Interviewer: What surface of the target does the binder cover?

Designer: The target is a bacterial excisionase, and the binder is a nanobody. It covers a loop with two valines between charged residues, and reaches a neighbouring helix. All structures and binding outcomes here are computed from models of the interface, not measured.

Interviewer: Here are the sequences, numbered straight along each chain, with no antibody scheme.

Target: MTITYVKLGWVKAKIIEQHKGFTDDALNRMRQTGKIVEGVHWKKVRGVVVYNYEKLDEYFDNDGIAA

Starting binder: QVQLQESGGGLVQAGGSLRLSCAASGSISNINIMGWYRQAPGKEREFVAAIERNGSTYYADSVKGRFTISRDNAKNTVYLQMNSLKPEDTAVYYCAVFDLGAGGRAYWGQGTQVTVSS

Here is the predicted structure of the unmutated complex.
Amino acid sequence: MTITYVKLGWVKAKIIEQHKGFTDDALNRMRQTGKIVEGVHWKKVRGVVVYNYEKLDEYFDNDGIAA
Amino acid sequence: QVQLQESGGGLVQAGGSLRLSCAASGSISNINIMGWYRQAPGKEREFVAAIERNGSTYYADSVKGRFTISRDNAKNTVYLQMNSLKPEDTAVYYCAVFDLGAGGRAYWGQGTQVTVSS
Repeated sequence: MTITYVKLGWVKAKIIEQHKGFTDDALNRMRQTGKIVEGVHWKKVRGVVVYNYEKLDEYFDNDGIAA
Repeated sequence: QVQLQESGGGLVQAGGSLRLSCAASGSISNINIMGWYRQAPGKEREFVAAIERNGSTYYADSVKGRFTISRDNAKNTVYLQMNSLKPEDTAVYYCAVFDLGAGGRAYWGQGTQVTVSS
């Protein structure tokens, strides 16, 4: 049996909330204060904010919450 | 406490090239990410490109294949090579640096005008 790891990639806030427990409001505050970076951790696609799941995971595991 | 000096903007014909530079100085303890953003008249500021300390790069779809971001960590300087420029690339280009450590914050330059004429 071969195990393949699949990236979730760019997802809406609801997916972040479901998997990591951060609310849309918390994510919005992180964007507004620059704690998560446009182009790296989040971007807008046709006016909708999406987040890079893997980059946020990295941020929360290593740096951002301890800050 | 952190100062950013952008350079390299100007007027160029469509199809031409420009190279932007941005040097960061001052009390810089941990610059994780450096990047370029732009704002055209009447539009919101948009992401152009970013580069992490480890060399990982990110580009807006509209500039992929035409722009190249790079950085010199020893000089805390980020560069943006812009090739095959189009009139829609006309904007004020802002350098930004991001200190993601404890107590860290984003720092923004004053911007440099890039104008691409047809």

What holds them together?

Designer: The binder's I33, Y58 and F98 cover target valines V37 and V40, and its L100 lies against target K35. In the framework, F47 rests on target E38 and G39, and Y37 hydrogen-bonds to that glutamate's backbone. Binder E44 and E52 form salt bridges with target K44 and K55, respectively. We compare each variant with the reference, the best design so far.

Interviewer: How would you classify Y58->R with F98->L?

Designer: As strongly affinity-reducing, by prediction. Y58 in CDR2 covers target V40, and F98 in CDR3 covers target V37. With both rings gone, the model cannot place the binder reliably. A charged arginine and a smaller leucine may cover the valines poorly, but either mutation could be responsible.

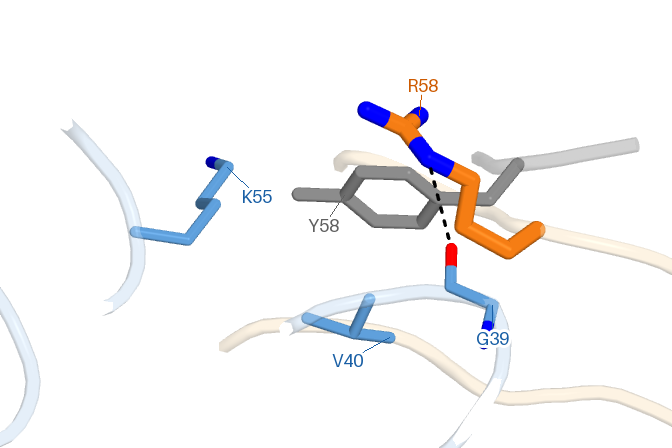
Y58->R near target G39, V40 and K55, with the old side chain gray, the new one orange and target residues blue. Each close-up shows one of several predicted models, with close polar atoms joined by dashes; the text follows the consensus of the predictions, so the two can differ.

Interviewer: After S56->E and Y58->H, does the binder attach better?

Designer: Yes, it is predicted to, and this becomes the reference. In CDR2, S56 has no lasting contact, whereas E56 forms a salt bridge with target K55, despite the like charge of target E58 nearby. H58 keeps a ring against target V40. The added charge pair is a plausible cause, though the mutations come together.

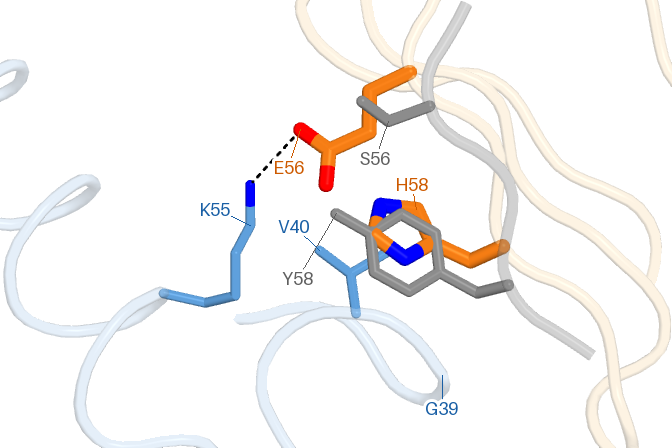
S56->E and Y58->H beside target G39, V40 and K55.

Interviewer: Would E56->Q with F98->L make the binder better?

Designer: Probably not; it looks far worse, with no dependable pose. Glutamine lacks the charge that pairs with target K55, and leucine again replaces the ring on target V37. Both large losses so far include F98->L, which makes it a suspect.

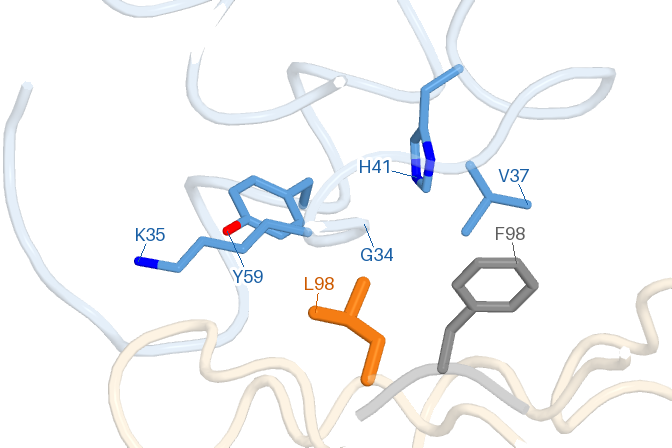
F98->L among target G34, K35, V37, H41 and Y59.

Interviewer: Summarise the consequence of I33->Y and E52->Y.

Designer: Greatly reduced predicted binding. I33 in CDR1 sits on target V37 and V40, and E52 in CDR2 pairs with target K55. The variant finds no convincing placement. Two bulky rings may crowd the interface, and tyrosine cannot replace the salt bridge.

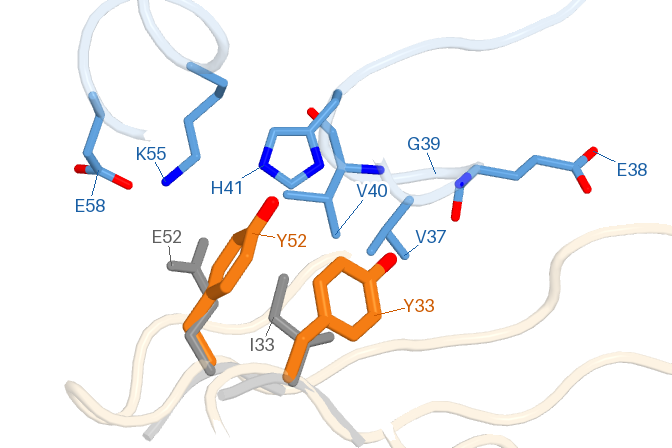
I33->Y and E52->Y laid onto the earlier pose, near target V37, V40, K55 and E58.

Interviewer: If we make E56->P and G104->N, do we lose affinity?

Designer: Yes, predicted affinity falls. Proline gives up the salt bridge to target K55. In CDR3, N104 lies against target K35, which glycine only grazes, but that apparently does not make up for the lost charge or a stiffer CDR2.

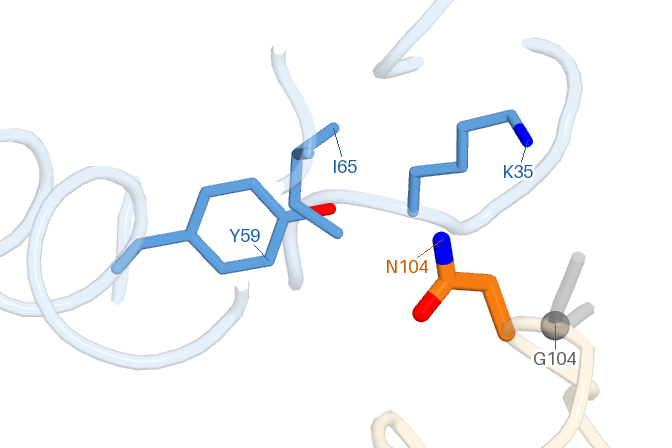
G104->N near target K35, Y59 and I65.

Interviewer: Where does the variant with I33->Y, L100->W and A106->T stand?

Designer: Behind the reference, in the prediction. Y33 keeps both target valines and adds target H41. L100, in CDR3, rests on target Y59 in this reference; tryptophan keeps that, reaches target H41 and hydrogen-bonds to the backbone of target K35. Position 106 skims target T33 and G34 either way. With contacts gained, the loss is unexplained.

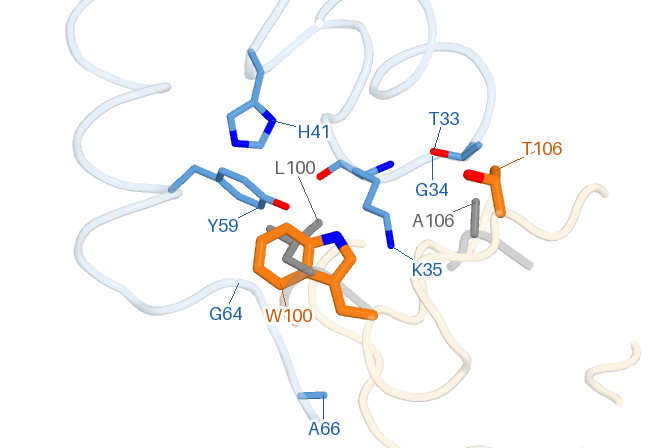
L100->W and A106->T near target T33, G34, K35, H41 and Y59.

Interviewer: How would you classify G103->A with G104->S?

Designer: As neutral for predicted affinity, so the reference stays. Both CDR3 glycines brush target K35. A103 loses that touch while S104 settles against the lysine. Small side chains seem tolerated here, without clear benefit.

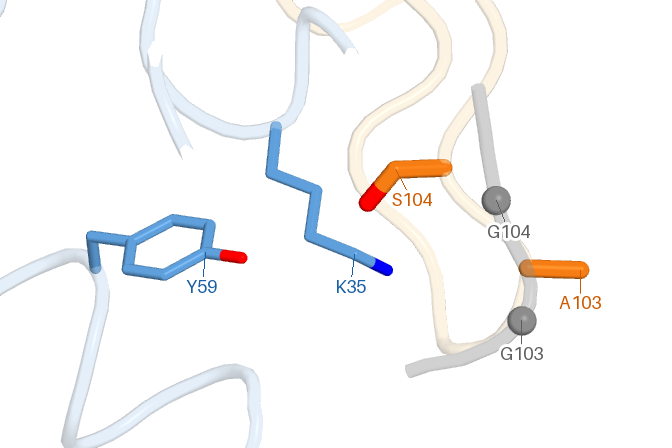
G103->A and G104->S near target K35 and Y59.

Interviewer: Does the binder attach better after I33->G and F98->Y?

Designer: No, it is expected to attach much less well, and its pose becomes uncertain. Glycine removes the side chain covering target V37 and V40. Tyrosine keeps the ring at 98 but adds a polar hydroxyl near a nonpolar patch. Either could spoil the fit.

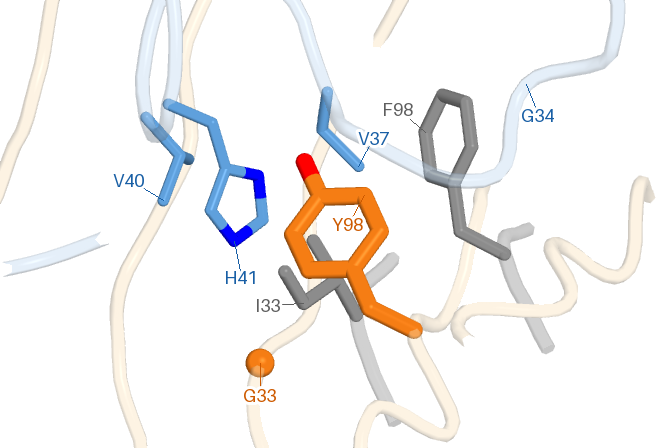
I33->G and F98->Y around target G34, V37, V40 and H41.

Interviewer: Would F98->L with A106->Y be an improvement?

Designer: Probably not; the prediction is far worse. L98 still meets target V37, and Y106 reaches that valine too, whereas alanine only skims target T33 and G34. But binder L100 loses target Y59. Touching the valine is apparently not enough; the phenylalanine may also help position CDR3.

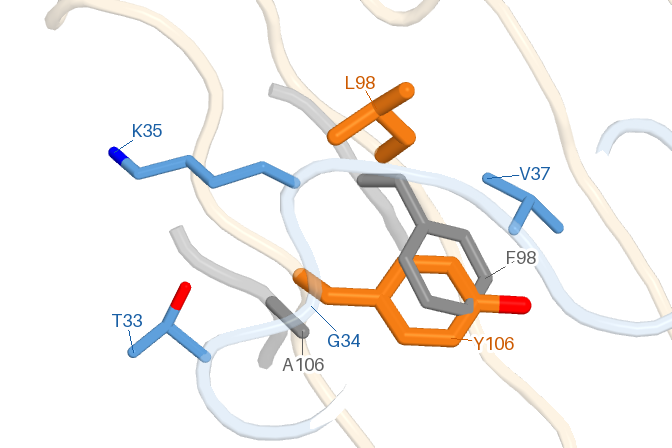
F98->L and A106->Y beside target T33, G34, K35 and V37.

Interviewer: What is the consequence of A102->Y and A106->P?

Designer: Enhanced binding in the model, so both carry into a new reference. At 102 in CDR3, a backbone hydrogen bond to target D63 gives way to tyrosine lying against target A66. P106 rests on target G34, which alanine hardly reaches. Proline may fit that exposed backbone and steady the loop, though its share is not isolated.

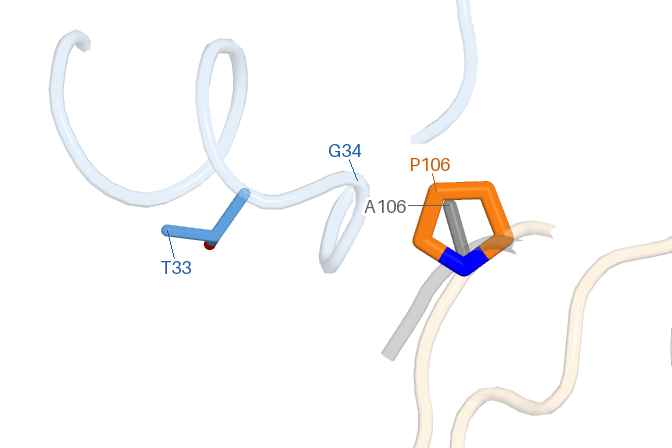
A106->P beside target T33 and G34.

Interviewer: Do we lose affinity with I33->V, F98->I and G103->M?

Designer: Yes, predicted affinity falls sharply, and no reliable pose emerges. Both binder side chains on target V37 shrink, while a long methionine replaces a glycine at the edge of target K35. All three are hydrophobic, so shape seems to matter as well as chemistry.

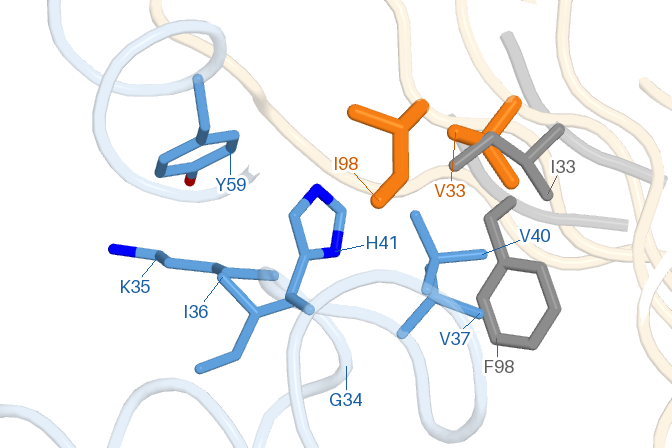
I33->V and F98->I near target K35, V37, V40, H41 and Y59.

Interviewer: Where do N30->S, I31->Y and N54->S leave us?

Designer: Ahead of the reference, as modelled, and this variant replaces it. I31 in CDR1 makes no steady contact, but Y31 reaches Y59 and N62 on the target helix, where a ring with a hydroxyl suits aromatic and polar neighbours. Binder L100 also gains target V37. Neither serine engages the target, so tyrosine is the likeliest contributor.

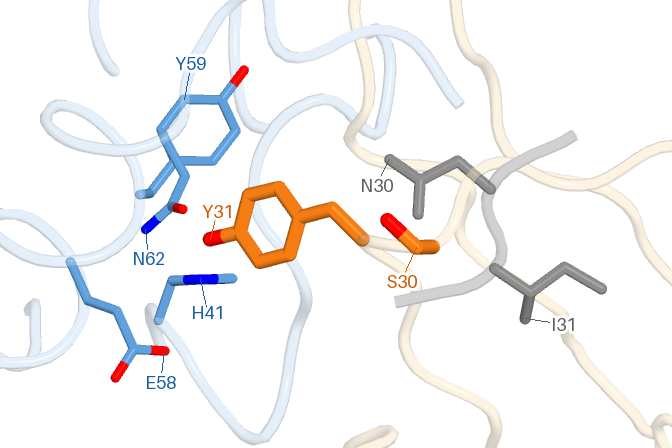
N30->S and I31->Y near target H41, E58, Y59 and N62, with the old binder laid onto the new pose.

Interviewer: Classify S29->F, Y31->Q and I33->A together.

Designer: Strongly affinity-reducing, by prediction, with no trustworthy placement. S29 has no regular target contact. Glutamine removes the ring from target Y59 and N62, and alanine shortens the side chain on target V40. CDR1 probably loses two footholds at once.

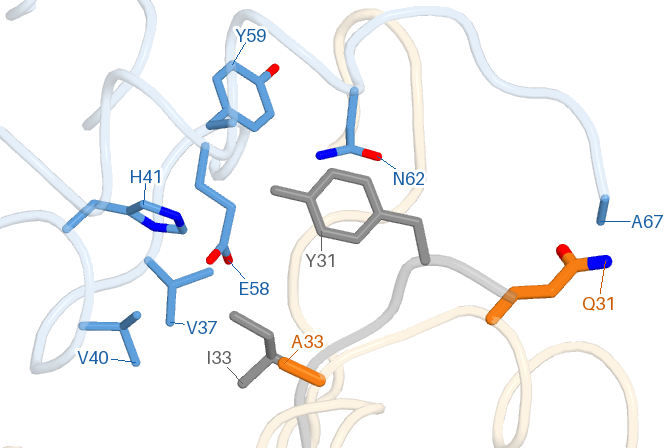
Y31->Q and I33->A laid onto the earlier pose, near target V37, V40, Y59 and N62.

Interviewer: After I28->V, F98->L and Y102->L, does it attach better?

Designer: No, modelled attachment is far poorer. Position 28 stays off the target, and L102 just grazes target A66, which Y102 no longer holds in this reference. L98 adds target K35 and Y59 to V37, but the binder shifts. Its H58 gains target G39, while Y31 loses target Y59 and L100 loses target V37. The smaller residue may let the binder settle less favorably.

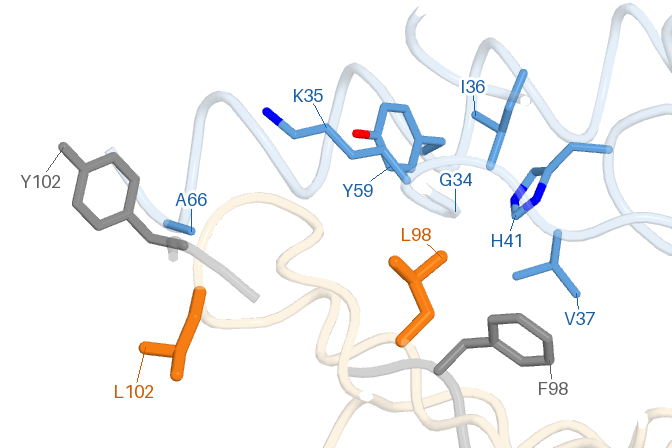
F98->L and Y102->L near target K35, V37, Y59 and A66.

Interviewer: Would I28->Y and G104->L make it better?

Designer: Probably not; it looks worse. Position 28 again makes no steady contact. In this reference, G104 hydrogen-bonds through its backbone to target K35. Leucine only brushes target T33 and G34, the bond passes to binder G103, and L100 loses target V37. The extra bulk may rearrange CDR3.

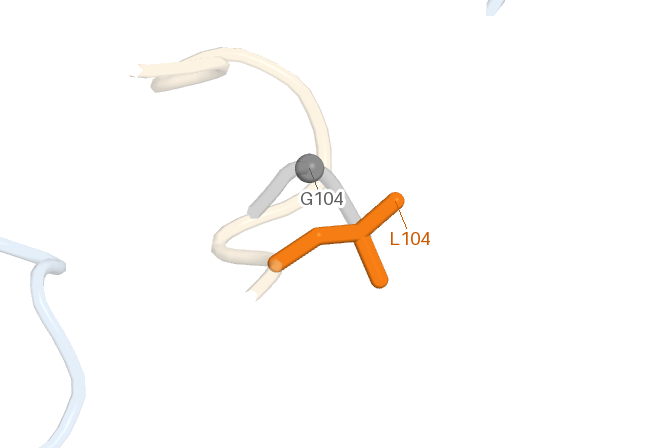
G104->L, with no target residue close enough to be drawn.

Interviewer: Summarise the effect of Y31->I with Y102->P.

Designer: Reduced predicted binding. P102 gains target I65 where tyrosine has no stable partner, but I31 gives up target Y59 and N62, and L100 leaves target V37. Reversing the earlier mutation at 31 undoes the contacts that came with it, which supports a role for that tyrosine.

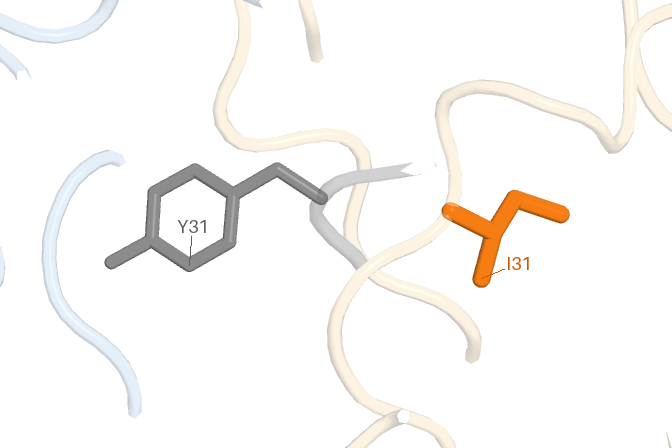
Y31->I, with the old binder laid onto the new pose and no target residue close enough to be drawn.

Interviewer: If we make S30->N, F98->V and Y102->A, do we lose affinity?

Designer: Yes, the computed loss is large. Positions 30 and 102 lack steady contacts before and after. V98 touches target K35 and V37, but the pose moves, separating L100 from target V37 and breaking the G104 bond to target K35. Valine may be too small to stand in for the ring.

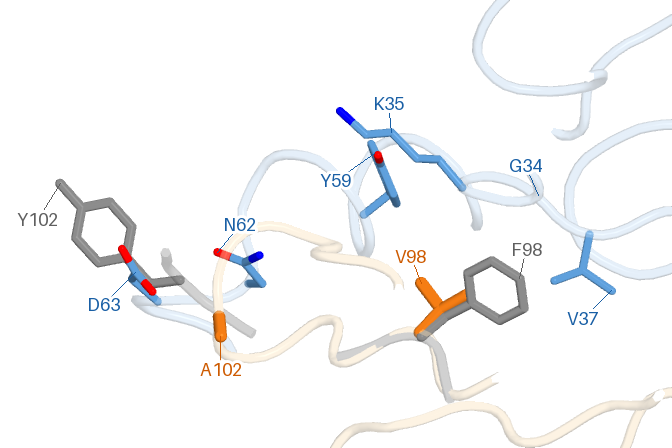
F98->V and Y102->A near target K35, V37, Y59 and D63, with the old binder laid onto the new pose.

Interviewer: Where does the variant with S30->T, Y31->E and G101->P stand?

Designer: Behind the reference, by prediction. T30 stays clear of the target, E31 loses target Y59 and N62, and P101 in CDR3 gains only a faint touch on target Y59. The L100 contact with target V37 and the G104 backbone bond also go. Losing the ring or stiffening the loop could each contribute.

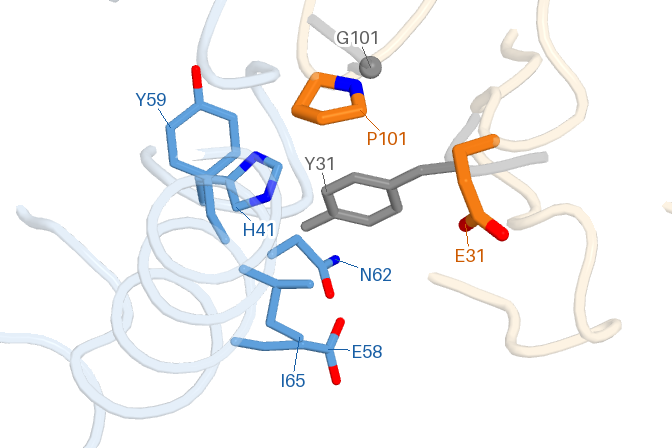
Y31->E and G101->P near target E58, Y59, N62 and I65.

Interviewer: How would you classify Y31->N, Y102->R and P106->T?

Designer: As affinity-reducing in the model. N31 loses target Y59 and scarcely reaches target N62. R102, like the tyrosine, finds no lasting partner, and T106 only skims target G34, where proline sits closely. Binder L100 again loses target V37, and G104 its bond. The binder's hold seems to loosen on both helix and loop.

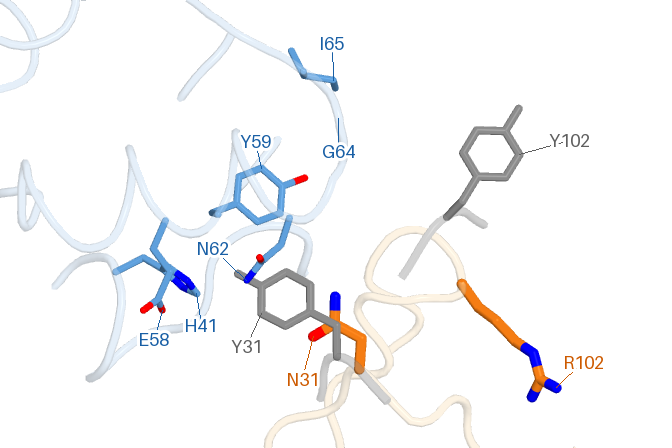
Y31->N and Y102->R near target E58, Y59, N62 and I65.

Interviewer: Which design is best overall?

Designer: The one carrying N30->S, I31->Y, N54->S, S56->E, Y58->H, A102->Y and A106->P. Its predicted binding is far better than the starting design's, with moderate confidence in the interface.

Final binder: QVQLQESGGGLVQAGGSLRLSCAASGSISSYNIMGWYRQAPGKEREFVAAIERSGETHYADSVKGRFTISRDNAKNTVYLQMNSLKPEDTAVYYCAVFDLGYGGRPYWGQGTQVTVSS

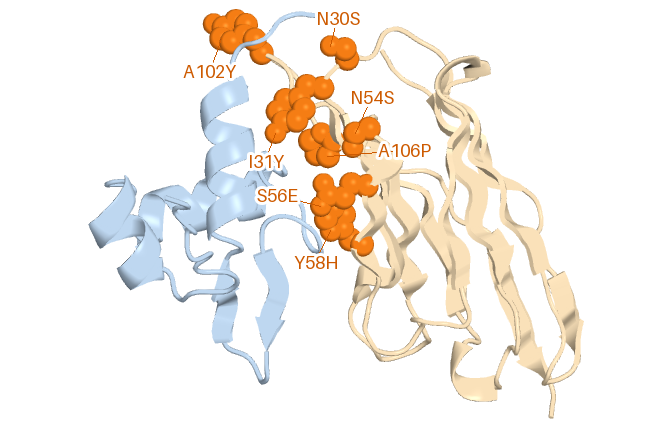
The whole final complex, with the target pale blue, the binder pale orange and side chains that differ from the start as orange spheres.

Interviewer: What does this target want from a binder?

Designer: The predictions favor well-fitted nonpolar cover for target V37 and V40, from binder I33, F98 and L100, with the H58 ring alongside. They favor tyrosine at 31 against target Y59 and N62, and glutamates at 52 and 56 facing target K55. In CDR3, they favor a small residue at 104 beside target K35 and proline at 106 on target G34. Framework Y37 and F47 hold target E38 and G39, though neither is varied.

They argue most strongly against replacing F98, since every such variant fares far worse. Variants that change I33 or Y31, or remove either of those glutamates, also fall behind. Mutations always come in groups, so these are patterns rather than isolated effects. Avoid adding bulk just to gain contacts, because a side chain can touch more of the target while the predicted fit gets worse.